An arginine on a strand, with aromatic rings and a helix bearing two aspartates for company, marks this site on a stress-response A/B barrel domain-containing protein from Fusarium. The binder is an antibody Fv.

Target sequence: MANRIHRITMFKMPSKDDQAVLLEQYNKLSANQQKDGKPYILSMVVGAADEDARSQGYHFVSKTEFASMEDMKYYDDECKAHNDLKTAVKTLGVQGVLTIYFKPQAIGGVDNA

Starting binder: VH: DVQLQESGPSLVKPSQTLSLTCSVTGDSVYLQDWSWIRKFPGNRLEYMGFVHSEVGEIYNPSLKSRISITRDTSKNQYYLDLNSVTTEDTATYYCANNQLDYWGQGTLVTVSA VL: DIVLTQSPATLSVTPGNSVSLSCRASQSVGNNLHWYQQKSHESPRLLIKYASTRESGIPSRFRGRGRGTRFRLSINSVETEDFGMYFCQQSWNDPGTFGGGTKLEIK

Structure prediction before any mutation:
């Protein structure tokens, strides 16, 4: 909704096998994430990037949404399911990571009409 | 304005763990990703690793069995632990942000019996 | 591993003259190549980011160029405060790597 925190993480990860493992880890994250026994990640969309020279070597993207900065801080520091993903990623060939987050300043598209 | 300051021992004995603290002012440890770099005698620089909010720690492969980088967002601090040091670990240690445009002053750590 | 090779290792120059420092990458890094200066007893100072963009406060006599695997840092009319070590660093792959450095010293 209007006050959600939107977060995008992009990965430089050339190995397709590693990308498949990372996707599996995000599926596990989606299934297991909880705060005080309840799911708290409001949206999660994850996928491998299609080939395009403008991607500058980024091969994989995760987009998440949180109700507040407090929930995003919990995701980063205290979420067991996210910590499990971090542990699994240590064995993968991550060559670069970029994260940004923002609150929506404009919302559009035919599905929001 | 971001400022970084390293603290910790200046002398460590072989086989011990080198432990350093980076204190950050003017920004939150949570809001950036933070790095450790060292300079050996002879002016060679080595990027040791960094901690990232989404993927956790990324370490230089030459160090990955001995290094741990952690953070405490409540104290605006991040930490370096380097296990089982030898005299070859004698260096000036710097903390920096991941973009390497903010550096601490550096702290010389000598490893000797 | 991306290896950065800097040359020459040492460059002696009389103040007022111009110099050029080289950095070669073992594989393409696009424009993800940065230049740092380090004087005695100081922390590294970012001079040039993304191959050619001067950091705020860096004098215009410092100029960077290159893309892919070959990069150069030029210093026009070297001043006495310019003597010290110069390092290139790549940020294409994490963790980044540094070149071995070029020492700029007075002739």
């Amino acid at each position: 909704m209007a006050n959600r925190i939107h977060r995008i993480t992009m990965f430089k990860m050339p190995s397709k096998d590693d990308q498949a493992v990372l996707l599996e880890q995000y599926n596990k994250l989606s299934a297991n994430q909880q705060k005080d026994g309840k799911p708290y990640i409001l949206s999660m969309v994850v996928g491998a990037a299609d080939e395009d020279a403008r991607s500058q070597g980024y091969h994989f993207v995760s987009k998440t949404e949180f109700a507040s900065m407090e929930d995003m801080k919990y995701y980063d520091d205290e979420c067991k399911a996210h910590n499990d993903l971090k542990t699994a990623v240590k064995t993968l060939g991550v060559q670069g990571v970029l994260t940004i987050y923002f609150k929506p300043q404009a919302i559009g598209g035919v599905d929001n009409a | 304005d971001v400022q970084l300051q390293e603290s910790g021992p200046s002398l460590v004995k072989p086989s011990q763990t080198l432990s350093l603290t980076c204190s950050v002012t003017g920004d939150s440890v949570y809001l950036q990703d933070w790095s450790w770099i060292r300079k050996f005698p002879g002016n060679r620089l080595e990027y040791m690793g960094f901690v990232h909010s989404e993927v956790g720690e990324i370490y230089n492969p030459s160090l990955k069995s001995r290094i741990s980088i952690t953070r405490d967002t409540s104290k605006n601090q991040y930490y370096l632990d380097l296990n089982s040091v030898t005299t070859e670990d004698t260096a000036t240690y710097y903390c920096a942000n991941n973009q390497l445009d903010y550096w601490g002053q550096g702290t010389l750590v000598t490893v000797s019996a | 591993d991306i290896v950065l090779t800097q040359s020459p290792a040492t460059l002696s120059v009389t103040p007022g003259n111009s110099v050029s420092l080289s950095c070669r990458a073992s594989q393409s890094v696009g424009n993800n190549l940065h230049w740092y200066q380090q004087k005695s007893h100081e922390s590294p100072r970012l001079l040039i980011k993304y191959a050619s963009t001067r950091e705020s406060g860096i004098p215009s006599r410092f100029r960077g160029r290159g893309r892919g695997t070959r990069f150069r840092l030029s210093i026009n009319s070297v001043e006495t405060e310019d003597f010290g070590m110069y390092f290139c660093q790549q940020s294409w792959n994490d963790p980044g790597t540094f070149g071995g450095g070029t020492k700029l010293e007075i002739k």

Binder residues carry HC (heavy chain) or LC (light chain), numbered sequentially along each chain, and unprefixed residues belong to the target. All structures, and the outcomes judged from their interfaces, are computed rather than measured. Each mutant is compared with the parent sequence, the best design so far.

Does HC Tyr30Arg + HC Glu57Ser make the binder less effective? The tyrosine rests against Lys73, and the glutamate forms a salt bridge with Lys90. Yes, it is predicted to be less effective. No reliable pose emerges, but losing a charge pair and placing arginine beside a lysine could both hurt.

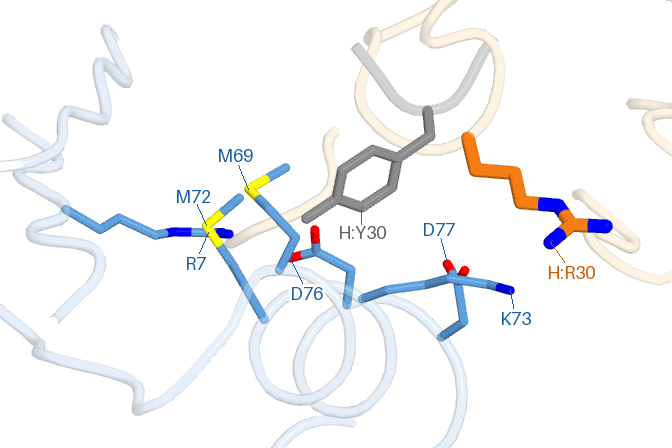
HC Tyr30Arg, with the old side chain in gray, the new one in orange, and target residues including Lys73, Asp76 and Asp77 in blue. Each close-up shows one of several predicted models, with close polar atoms joined by dashes; the description keeps to bonds found in a majority of the models.

What verdict describes HC Ser53Lys + LC Asn93Ser, where the serine touches Asp76 and the asparagine touches Gln95? Decline, and a large predicted one. The new contacts are uncertain. Lysine may be too long for the serine's spot despite the nearby acid, though either swap could be responsible.

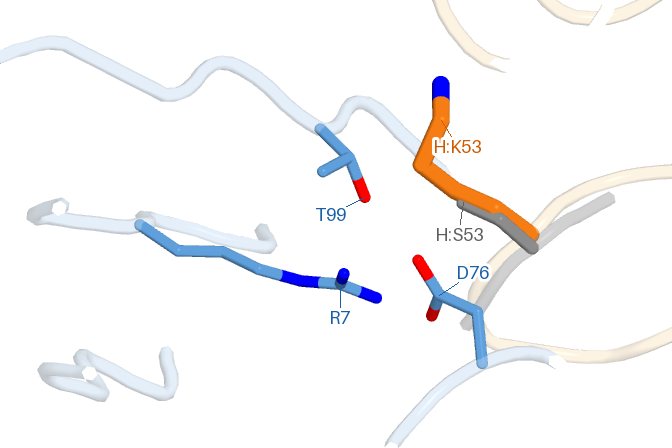
HC Ser53Lys with target Arg7, Asp76 and Thr99.

Is LC Trp92Tyr + LC Asp94Asn better, worse or the same? The tryptophan lies against Lys12, Gln56 and Gly57, with a backbone hydrogen bond to Lys12, while the aspartate hydrogen-bonds to the backbones of Gln95 and Val97. Better, by prediction, so this becomes the parent sequence. Both new residues only graze the target, and HC Ser53 gains a hydrogen bond to Arg7. The lighter LC contacts do not themselves explain the gain.

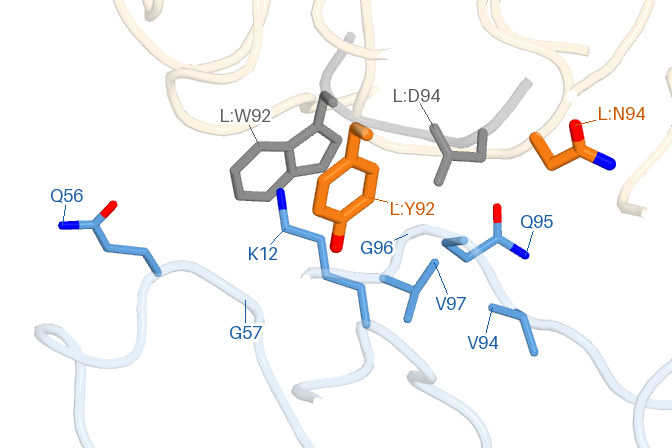
LC Trp92Tyr + LC Asp94Asn with target Lys12, Gln56, Gln95 and Val97.

What is the verdict on HC Ser53Asp, replacing a serine that now meets both Arg7 and Asp76? A major hindrance in the model, leaving no dependable pose. Aspartate might suit the arginine, but it probably crowds the spot and repels Asp76.

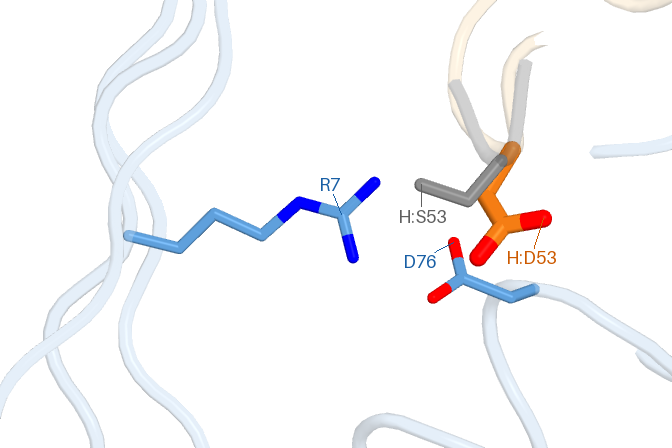
HC Ser53Asp with target Arg7 and Asp76.

How does HC Glu54Met + HC Val55Trp affect complex formation? The glutamate pairs with Arg7 and hydrogen-bonds to Tyr26 and Tyr75, while the valine nestles against Phe11, Val89 and Val97. Complex formation is predicted to be strongly disfavoured. The binder cannot be placed reliably, plausibly because methionine cannot sustain that polar network and tryptophan overfills the valine's space.

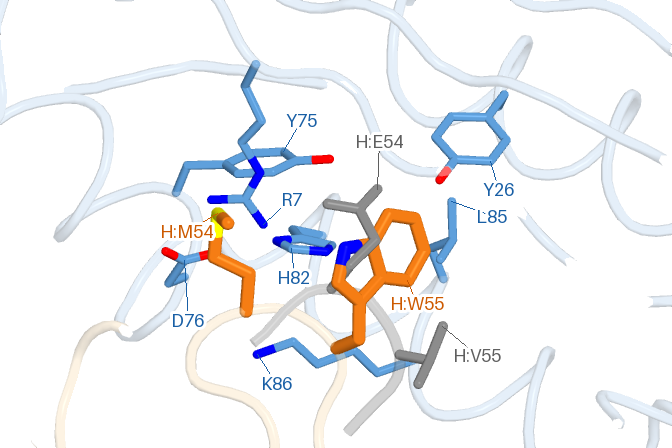
HC Glu54Met + HC Val55Trp laid onto the parent's pose, with target Arg7, Tyr26, Tyr75 and His82.

Does HC Glu54Pro + LC Tyr92Asp lose or gain affinity? The glutamate holds Arg7, whereas the tyrosine just brushes Lys12 and Gln95. It loses a great deal of predicted affinity, and its contacts are unresolved. Proline removes the charge and constrains the loop's backbone, a likely cost, although the LC swap may contribute.

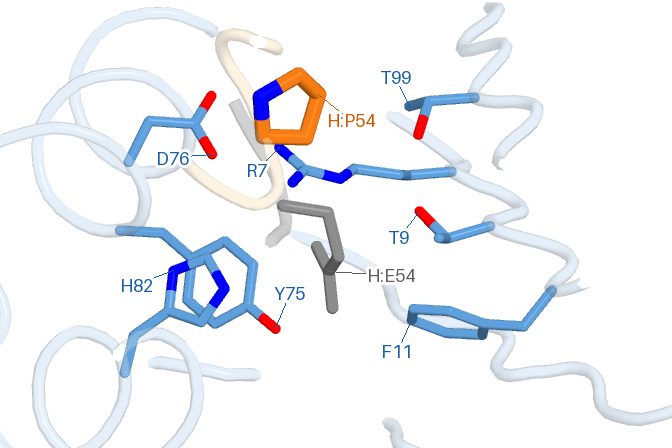
HC Glu54Pro with target Arg7, Thr9, Tyr75 and His82.

Does HC Val55Glu, at the contact with Phe11, Val89 and Val97, render the binder less effective? Yes, far less, according to the prediction. There is no trustworthy pose, but a carboxylate would presumably give up water here and receive little from these hydrophobic neighbours in return.

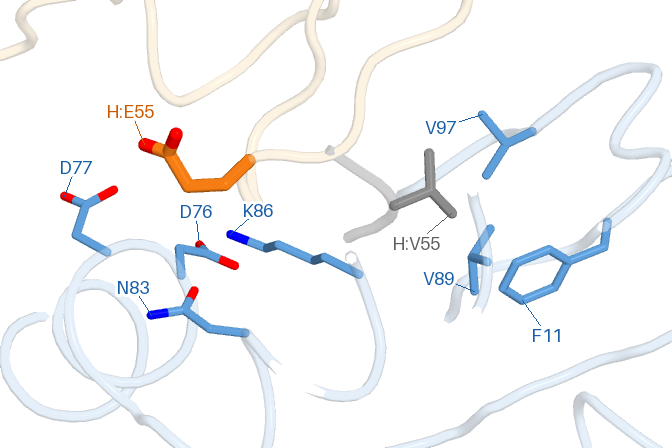
HC Val55Glu laid onto the parent's pose, with target Phe11, Val89 and Val97.

What follows from HC His52Glu + LC Asn93Ile? The histidine touches Val97 and hydrogen-bonds to Thr99, and the asparagine leans on Gln95. Improvement is the prediction, and both swaps carry forward. The new residues keep those same contacts, while HC Ser53 loses its bond to Arg7. The contacts reveal neither why the pair helps nor which swap matters.

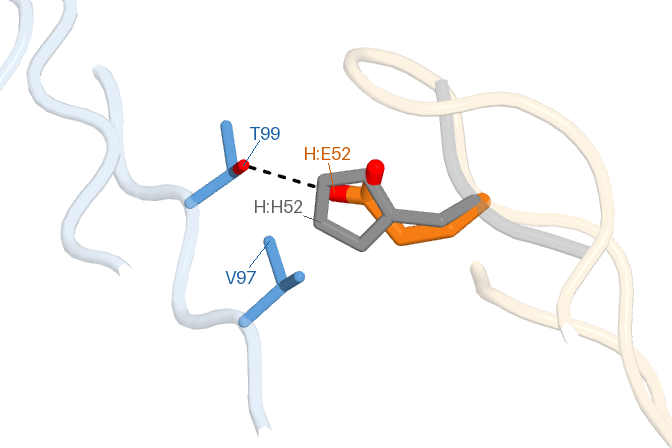
HC His52Glu with target Val97 and Thr99.

Is HC Val55Leu + LC Tyr92Asp better than the parent sequence, worse or the same? The valine occupies its hydrophobic patch, and the tyrosine now makes a backbone hydrogen bond with Lys12. Much worse, as computed, with no clear binding geometry. Leucine may be the wrong shape, but LC Tyr92Asp has appeared in a poor mutant before and could also be to blame.

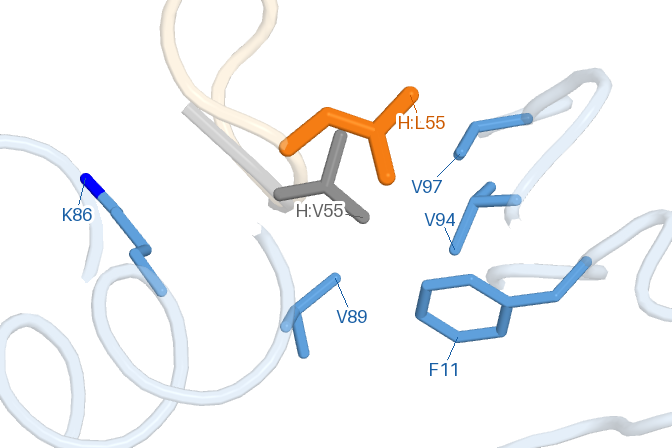
HC Val55Leu with target Phe11, Val89, Val94 and Val97.

Is HC Val55Ala + LC Asn94Asp a help, a hindrance or neither? The valine meets Phe11, Val89 and Val97, and the asparagine bonds with Gln95 backbone to backbone. A large predicted hindrance, with the pose left in doubt. Alanine probably underfills the patch, though the effect of restoring the LC aspartate cannot be separated out.

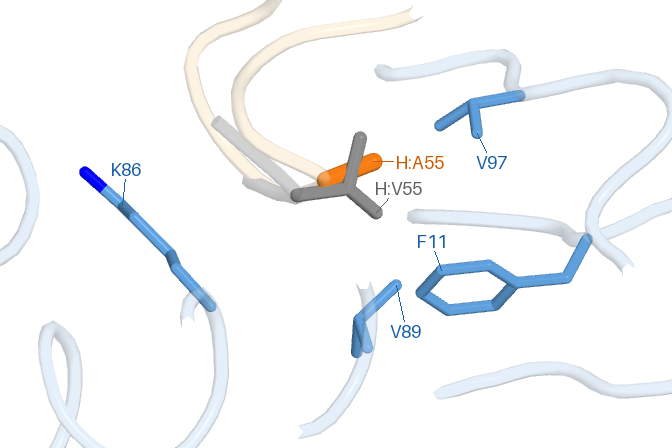
HC Val55Ala with target Phe11, Val89 and Val97.

What does HC Asn98Arg do to complex formation, given that this CDR-H3 asparagine has no steady target contact? Complex formation is predicted to be favoured, and the swap joins the parent sequence. The arginine hydrogen-bonds to the backbone of Val97, probably thanks to its longer reach. Elsewhere, HC Phe50 and HC Ile58 now meet Val97, and HC Tyr59 meets Lys90, while HC Glu52 loses its bond to Thr99 and HC Val55 lets go of Val97.

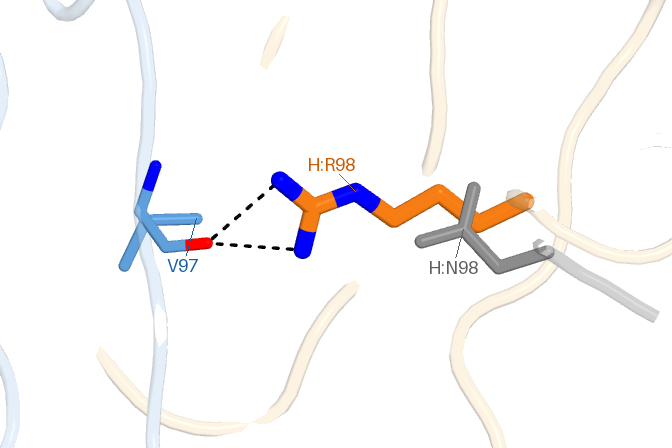
HC Asn98Arg with target Val97.

Does HC Ser53Arg + HC Glu57Arg gain or lose affinity? The serine sits against Asp76, and the glutamate pairs with Lys90. Predicted affinity drops sharply, and no convincing pose remains. One arginine likely crowds the serine's space, while the other would turn attraction to Lys90 into repulsion.

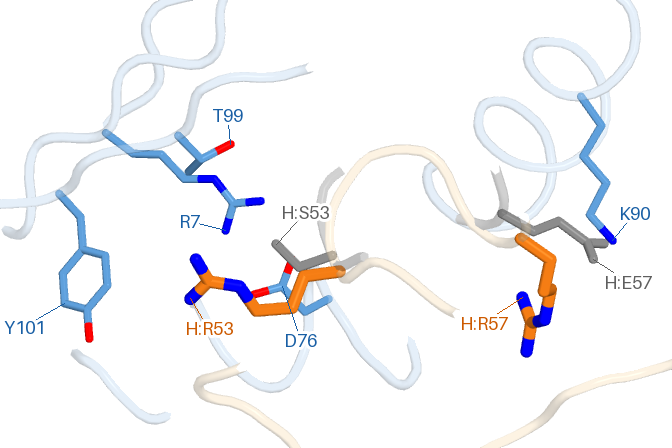
HC Ser53Arg + HC Glu57Arg with target Arg7, Asp76 and Lys90.

Does HC Phe50Gln + HC Glu54Gln leave the binder less effective? The phenylalanine covers Val97, and the glutamate engages Arg7, Tyr26 and Tyr75. Yes, far less effective in the model, which cannot settle its contacts. Glutamine keeps the glutamate's shape without its charge, hinting that the salt bridge matters, but the lost aromatic ring could also count.

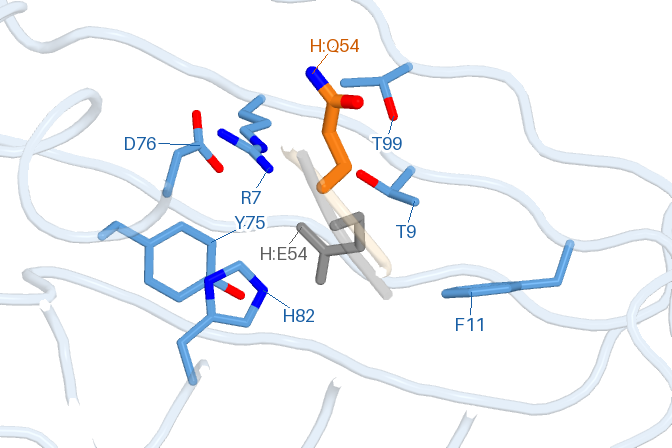
HC Glu54Gln with target Arg7, Thr9, Phe11 and Tyr75.

Which word sums up HC Glu54Tyr + HC Arg98Tyr, replacing the partners of Arg7 and the Val97 backbone? Decline, predicted to be steep. Neither tyrosine can be located with confidence. The first would bring bulk without a negative charge, and the second may miss the arginine's hydrogen bond.

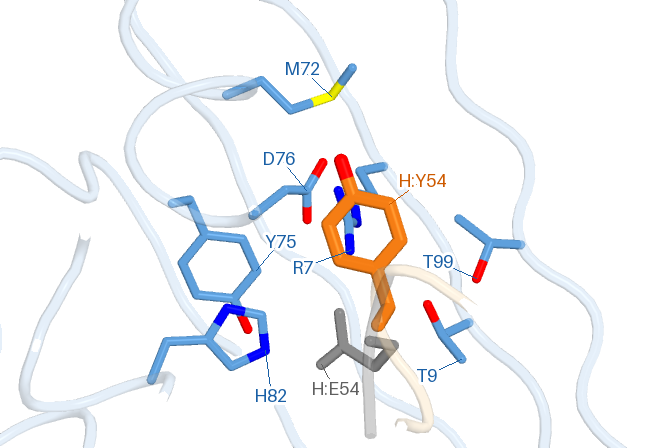
HC Glu54Tyr laid onto the parent's pose, with target Arg7, Tyr75 and His82.

Is HC Tyr30Arg alone better, worse or the same? The tyrosine now lies against Lys73 and Asp76, hydrogen-bonding to the latter. Worse, by prediction. The arginine touches Lys73 and Asp77, and HC Arg71 ends up near the similarly charged Lys86. Repulsion from Lys73 and the lost hydrogen bond likely outweigh any relief as HC Glu54 moves clear of Asp76.

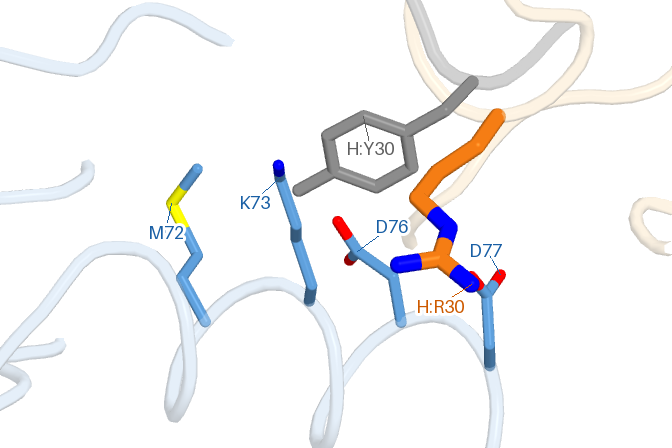
HC Tyr30Arg with target Met72, Lys73, Asp76 and Asp77.

The best design carries HC His52Glu + HC Asn98Arg + LC Trp92Tyr + LC Asn93Ile + LC Asp94Asn. It is predicted to be far better than the start, with moderate confidence in its modelled interface.

Its sequence: VH: DVQLQESGPSLVKPSQTLSLTCSVTGDSVYLQDWSWIRKFPGNRLEYMGFVESEVGEIYNPSLKSRISITRDTSKNQYYLDLNSVTTEDTATYYCANRQLDYWGQGTLVTVSA VL: DIVLTQSPATLSVTPGNSVSLSCRASQSVGNNLHWYQQKSHESPRLLIKYASTRESGIPSRFRGRGRGTRFRLSINSVETEDFGMYFCQQSYINPGTFGGGTKLEIK

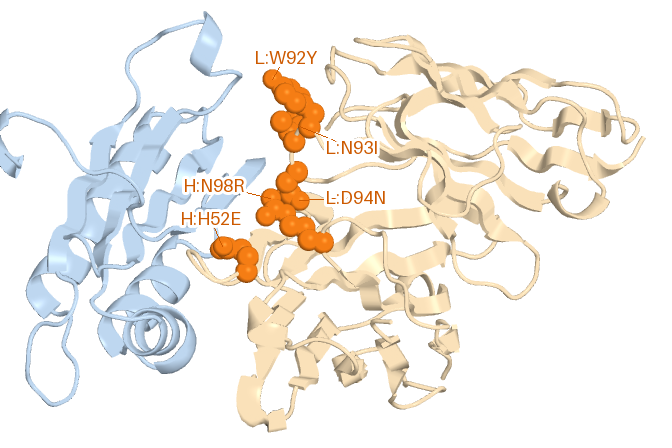
The whole final complex, with the target in pale blue, the binder in pale orange, and side chains that differ from the start as orange spheres.

The predictions favour an interface carried by CDR-H2. They prefer glutamate at HC 54, facing Arg7, Tyr26 and Tyr75, flanked by a small, neutral serine at HC 53 and a compact, hydrophobic valine at HC 55 against Phe11 and Val89. An acid at HC 57 complements Lys90. The evidence for HC 54 and HC 57 comes entirely from paired swaps.

Around that core, the models favour tyrosine at HC 30 beside Lys73 and Asp76, and a long hydrogen-bond donor, arginine, at HC 98 for the Val97 backbone. HC Glu52 against Val97, LC Tyr92 at Lys12, and LC Ile93 and LC Asn94 along Gln95 also belong to the preferred set, though none is tested alone. The clearest things to avoid are an acid at HC 53 or HC 55 and arginine at HC 30. Replacing HC Glu54 or resizing its neighbours also looks risky.